Q: The target is a bacterial acyl carrier protein, and the site offers small helical side chains, a tyrosine and some acidic groups. How does a binder grip a surface that mixes small nonpolar patches with hydroxyls and negative charge? Here are the sequences.

Target: MSASQQPPTSSADATAREISEWLKKYMSELLSLPASDINTATTFDRYGLDSSAAVGMTGDLGDWLGIEVDTAAPYEHPTIEKLSRALASDKRLLARRAAQAGKATGS

Starting binder: GPSLDELARDDPEEFARRYREFLRENGIDPENEDEAEEALARLAKQNPRYAPYYYYFLKKRRERAEAAAA

A: The binder has to cover the nonpolar patches while leaving nearby polar groups with partners or access to water. It starts with its fourth helix lying across target S51, S52, V55, T71, A72 and Y75. From the first helix, binder D5 hydrogen-bonds to target S51 and S52, and from the third, binder K45 forms a salt bridge with target E68. All structures and effects on binding here are computed predictions, not measurements.

Q: Each round mutates the binder and compares it with the reference, the best design so far. What does A41I do, in the third helix?

A: It is predicted to destabilize the complex. Binder A41 only grazes target T71, and with isoleucine the binder can no longer be placed reliably. The branched side chain may be too bulky here. The starting design remains the reference.

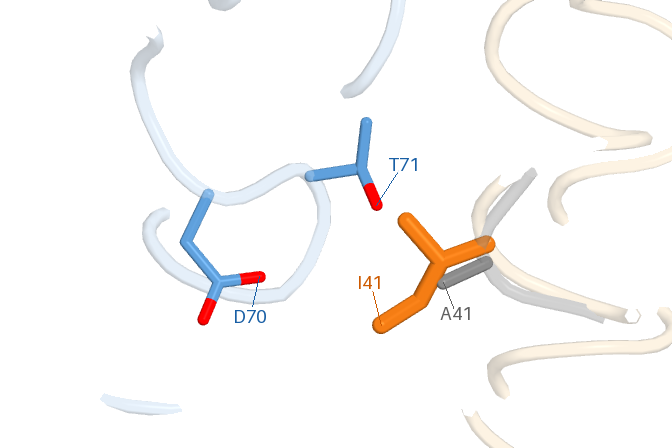
A41I laid onto the earlier pose near target D70 and T71, with the old side chain gray, the new one orange and target residues blue. Here and below, any dashes link polar atoms that lie close in one sampled model; a bond that most other predictions lack is treated as absent in the text.

Q: And L58F, in the fourth helix?

A: Computed binding goes down, so leucine stays. Binder L58 rests against target Y75. Phenylalanine could in principle pair with that ring, but no dependable bound arrangement emerges. A flat, rigid ring may fit this spot less well than leucine does.

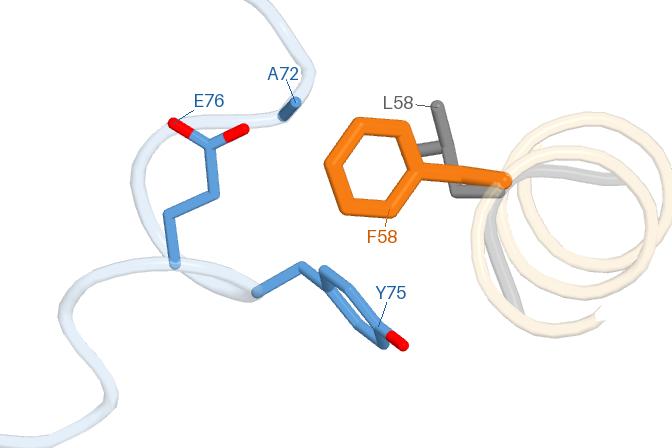
L58F laid onto the earlier pose, with target A72, Y75 and E76.

Q: What happens with P52A, earlier in that helix?

A: Computed binding goes up, and this becomes the reference. Proline sits against target S51, whereas alanine hardly reaches it. The gains come further along: binder Y54 adds hydrogen bonds to target T71 and the backbone of A72, and binder L58 now touches target A72. Removing the proline ring plausibly lets the helix settle more snugly.

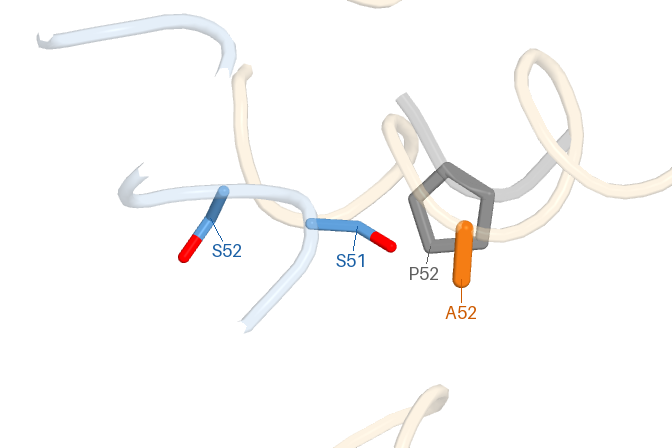
P52A beside target S51 and S52.

Q: There is another proline at the start of that helix. What about P48K?

A: The mutation is predicted to stabilize the complex and is carried forward. In the reference, binder P48 contacts only target S52, while lysine extends over target S52, V55 and G56. Its long hydrocarbon stem can probably cover that patch while the charged tip stays in water.

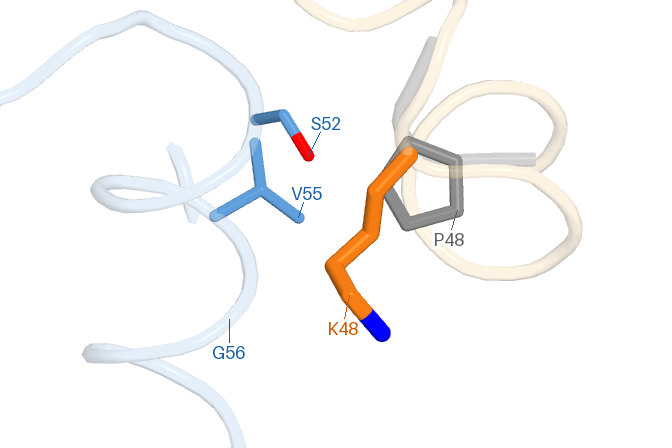
P48K with target S52, V55 and G56.

Q: How does Y55V fare, in the middle of the fourth helix?

A: Computed binding falls sharply, and tyrosine stays. Binder Y55 nestles among target S51, A54, V55 and Y75 and hydrogen-bonds to the backbone of target T71. Valine has neither the reach nor a hydroxyl, and the variant has no trustworthy docked position. That suggests the tyrosine is an anchor.

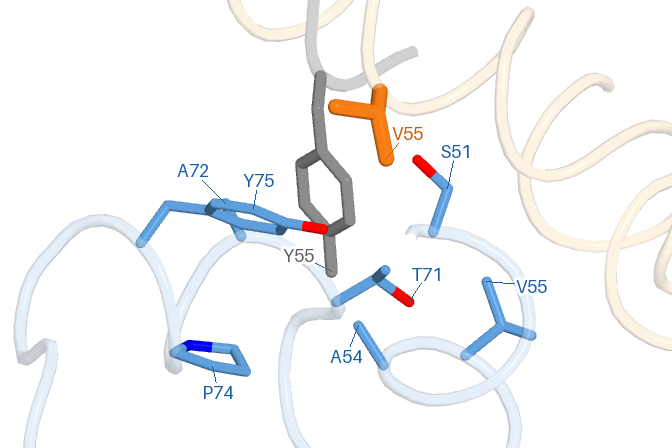
Y55V amid target S51, A54, V55, T71, A72, P74 and Y75.

Q: Back in the third helix, what does K45H do?

A: It is predicted to destabilize the complex severely and is dropped. Binder K45 pairs with the charge of target E68 and leans on T71. Histidine, shorter and mostly neutral, only brushes both, and binder Y54 loses its hydrogen bonds to target T71 and A72. Reach and positive charge may both matter here.

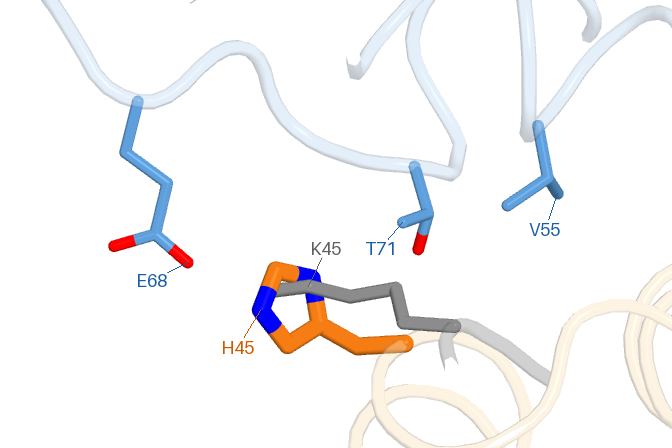
K45H with target V55, E68 and T71.

Q: And A44E, next door?

A: A large drop in computed binding leaves the reference unchanged. Binder A44 lies just within reach of target V55, and with glutamate the prediction finds no convincing way to dock. A larger, charged group probably sits badly beside that nonpolar valine.

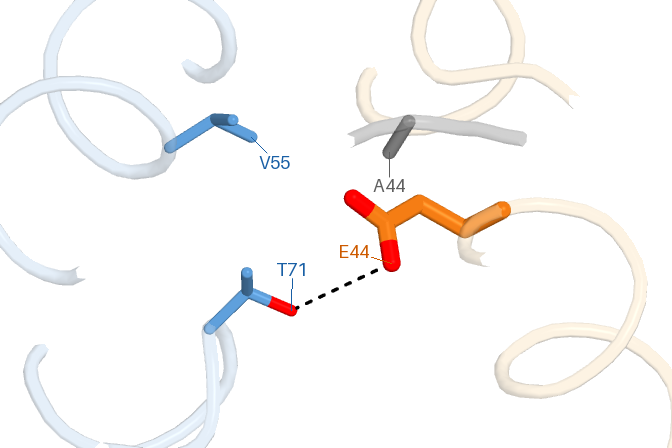
A44E near target V55 and T71.

Q: What comes of K45R?

A: Arginine is predicted to stabilize the complex, giving a new reference. Lysine's salt bridge to target E68 and its packing against T71 give way to a hydrogen bond from arginine to T71. Binder Y54 meanwhile loses its own bond to that threonine. The contacts alone don't explain the gain, though arginine keeps the length and charge that histidine lacks.

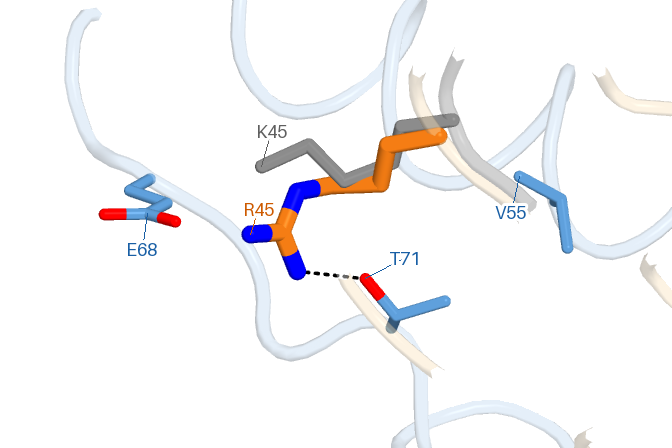
K45R with target V55, E68 and T71.

Q: How about L58W?

A: Computed binding goes down steeply, so the mutation is not kept. Binder L58 touches target A72 and Y75. Tryptophan touches both and adds E76, but binder R62 loses its contact with target Y75. Together with phenylalanine, this suggests that aromatic bulk disturbs the fit here, even when it reaches more of the target.

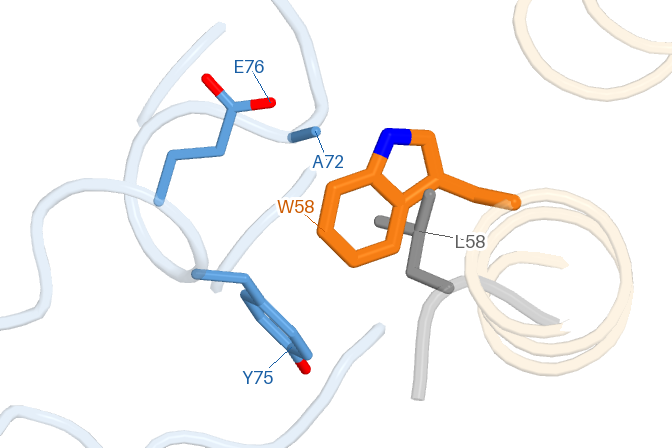
L58W against target A72, Y75 and E76.

Q: What does A44L do?

A: It is predicted to destabilize the complex greatly, and alanine stays. The faint contact with target V55 is replaced by an uncertain placement of the whole binder. Leucine should suit a valine chemically, so with glutamate also faring badly, lack of room is the likelier explanation.

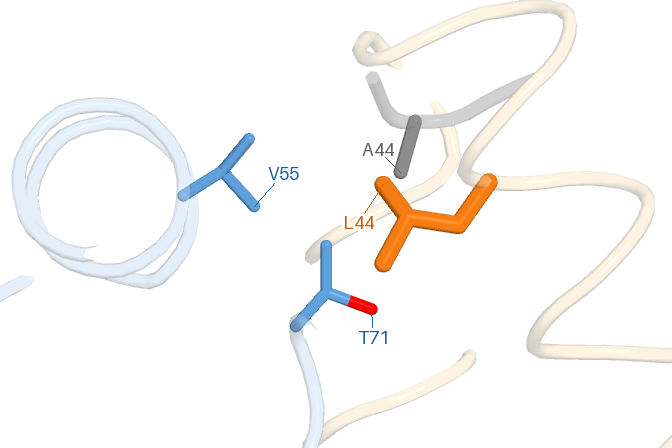
A44L near target V55 and T71.

Q: Further along the fourth helix, what about R62Y?

A: Computed binding drops heavily, and the reference stands. Binder R62 lies against target Y75, whereas the tyrosine variant has no reliable binding geometry. A stiff ring may be unable to adapt to this edge of the site as a flexible chain can.

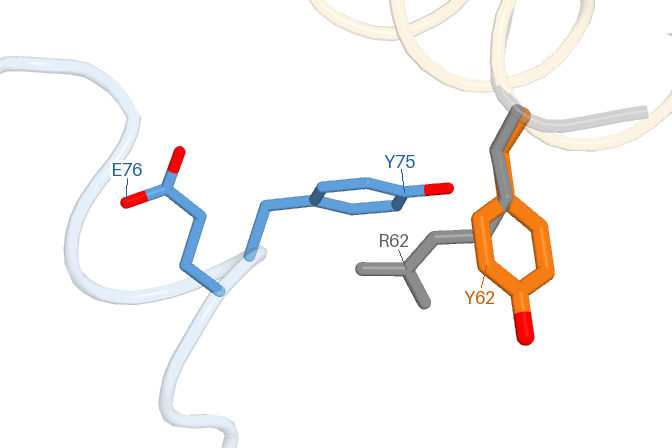
R62Y laid onto the earlier pose, with target Y75 and E76.

Q: What is the effect of K48S?

A: The complex is predicted to be much less stable, so lysine is retained. Serine touches target S52 and V55, as lysine does in this reference, and even adds a hydrogen bond to S52. Elsewhere, though, binder R45 trades its hydrogen bond to target T71 for simple contact, and binder Y54 loses its bond to the target A72 backbone. A local gain seems to come with a poorer fit across the site.

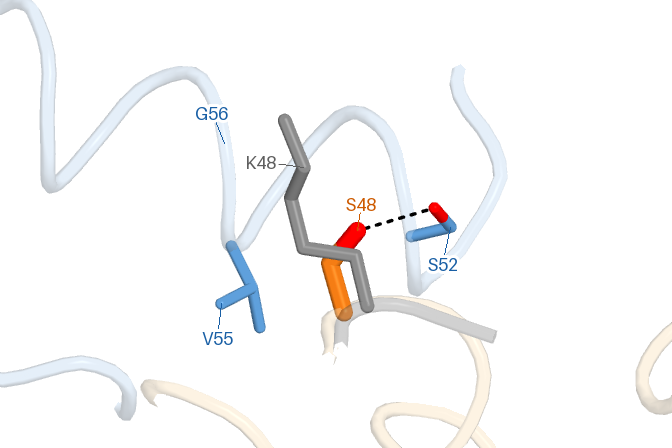
K48S with target S52, V55 and G56.

Q: And Y55W?

A: Computed binding goes down by a wide margin, and the mutation is discarded. Like tyrosine, tryptophan bonds to the target T71 backbone and touches S51, A54 and Y75, but it exchanges target V55 for P74. Binder A52 gains a backbone hydrogen bond to target S51, while binder R45 and Y54 lose theirs to target T71 and A72. The larger ring probably shifts the binder out of its preferred seat.

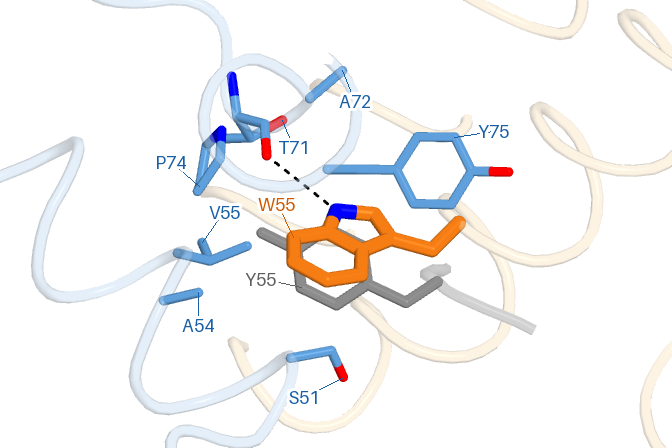
Y55W amid target S51, A54, V55, T71, A72, P74 and Y75.

Q: Where does K48Q lead?

A: It is predicted to destabilize the complex strongly, so lysine stays again. Glutamine only skims target S52, V55 and G56, where lysine lies firmly on the first two, and binder R45 again keeps contact with target T71 without the hydrogen bond. Since lysine outdoes proline, serine and glutamine, its length or its charge may be what counts on this acidic target, although it forms no salt bridge.

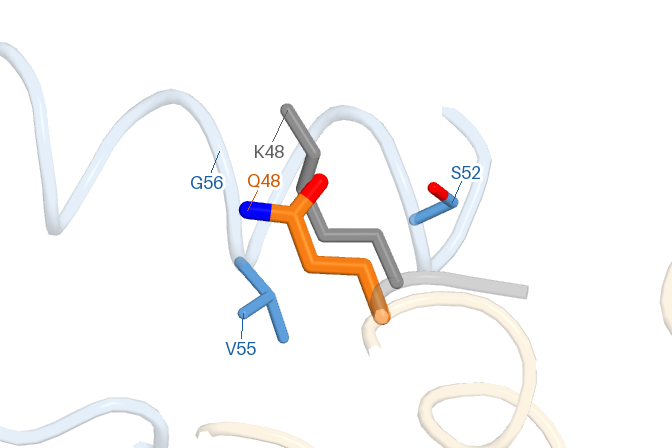
K48Q with target S52, V55 and G56.

Q: What does Y55V do now that the reference carries R45?

A: Once more, computed binding plunges and tyrosine stays. Its contacts with target S51, A54, V55 and Y75 and its bond to the T71 backbone give way to no credible pose. With tryptophan also doing badly, the position appears to need tyrosine's particular size and shape.

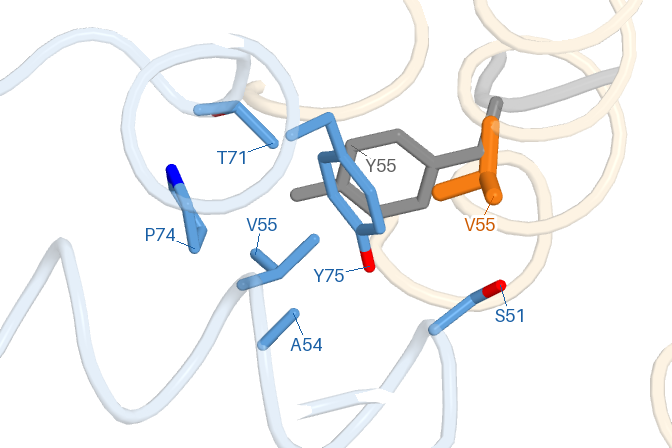
Y55V amid target S51, A54, V55, T71, P74 and Y75.

Q: Over in the first helix, what about A8K?

A: Computed binding rises, and the mutation joins the reference. Neither alanine nor lysine makes a lasting contact with the target, so the contacts offer no explanation. Added positive charge might complement the acidic target from a distance, or affect the binder's own fold, but both are conjecture.

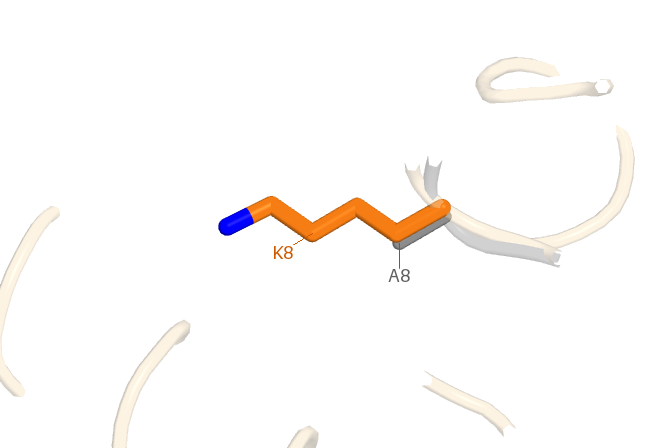
A8K, with no target residue close enough to be drawn.

Q: How does Y54F turn out, in the fourth helix?

A: It is predicted to stabilize the complex and is adopted. Phenylalanine keeps the ring contacts of binder Y54 with target T71 and A72 but gives up the hydrogen bond to the A72 backbone. The ring seems to be the useful part, and the hydroxyl may not repay the cost of leaving water. Losing that bond is therefore unlikely, by itself, to explain the earlier setbacks.

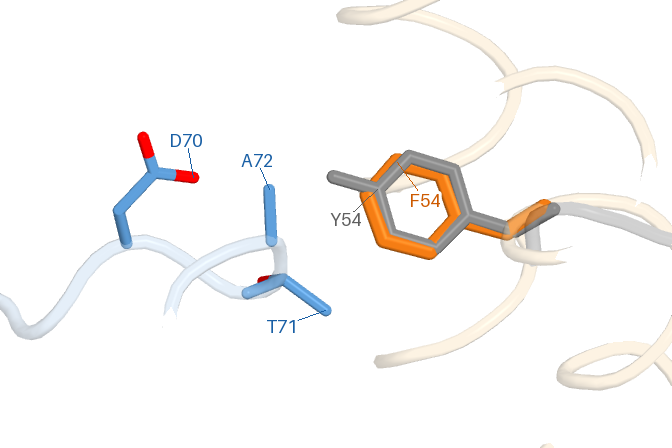
Y54F beside target D70, T71 and A72.

Q: What happens with R45M?

A: Computed binding goes down, and arginine is kept. Methionine rests against target T71 but does not replace arginine's hydrogen bond to it. Taken with lysine and histidine, this suggests the position does best with both a long chain and a positive tip that can donate hydrogen bonds.

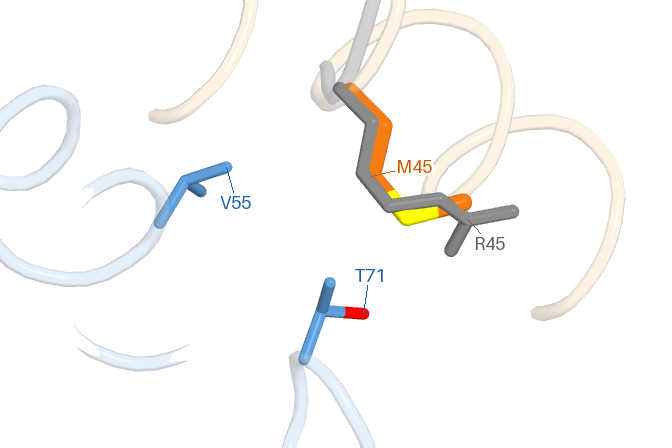
R45M with target V55 and T71.

Q: And R62E?

A: Computed binding is essentially unchanged, so the reference keeps arginine. Where arginine lies against target Y75, glutamate hydrogen-bonds to it. Reversing the charge is tolerated while tyrosine is not, which suggests that a flexible polar chain matters more here than the sign of its charge.

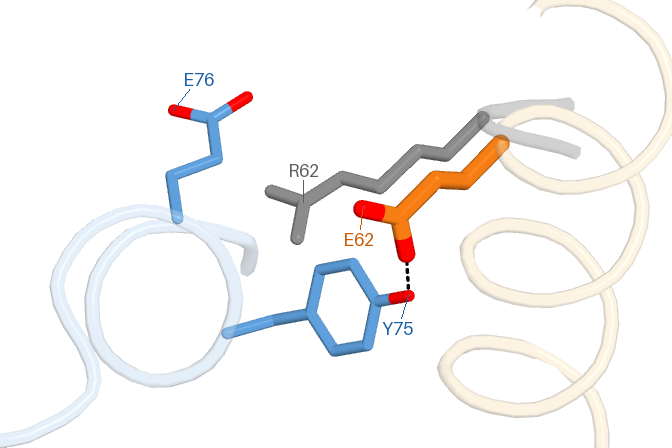
R62E with target Y75 and E76.

Q: Which design comes out best overall?

A: The one carrying A8K/K45R/P48K/P52A/Y54F. Its computed binding is far above that of the start, and its interface is predicted with confidence.

Final binder: GPSLDELKRDDPEEFARRYREFLRENGIDPENEDEAEEALARLARQNKRYAAYFYYFLKKRRERAEAAAA

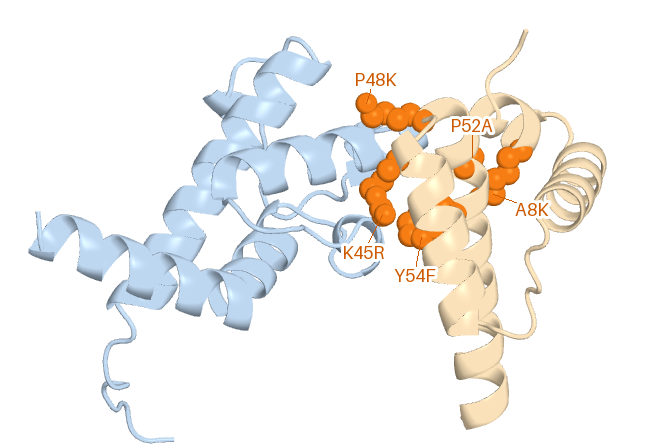
The final complex, with the target pale blue, the binder pale orange and side chains that differ from the start as orange spheres.

Q: So what does this target want from a binder?

A: The predictions favor a helix centered on binder Y55, which fits among target S51, A54, V55 and Y75 and bonds to the T71 backbone. Beside it, they favor a plain aromatic ring, binder F54, against target T71 and A72, and an aliphatic side chain, binder L58, against target A72 and Y75.

Around that core, long positive side chains do best at two places: binder R45, bonded to target T71, and binder K48, across target S52, V55 and G56. Binder 62 accepts arginine or glutamate beside target Y75, and lysine at binder 8 helps for unclear reasons. Binder D5 holds target S51 despite the like charge of nearby D50, and binder A51 touches target S51 and V55, but neither is tested by mutation.

The predictions favor alanine at binder 41, 44 and 52. They argue against extra bulk at 41 and 44, aromatic rings at 58 and 62, shorter or neutral side chains at 45 and 48, and either shrinking or enlarging the ring system at 55. On this surface, an added contact or hydrogen bond appears to help only if the rest of the binder stays well seated.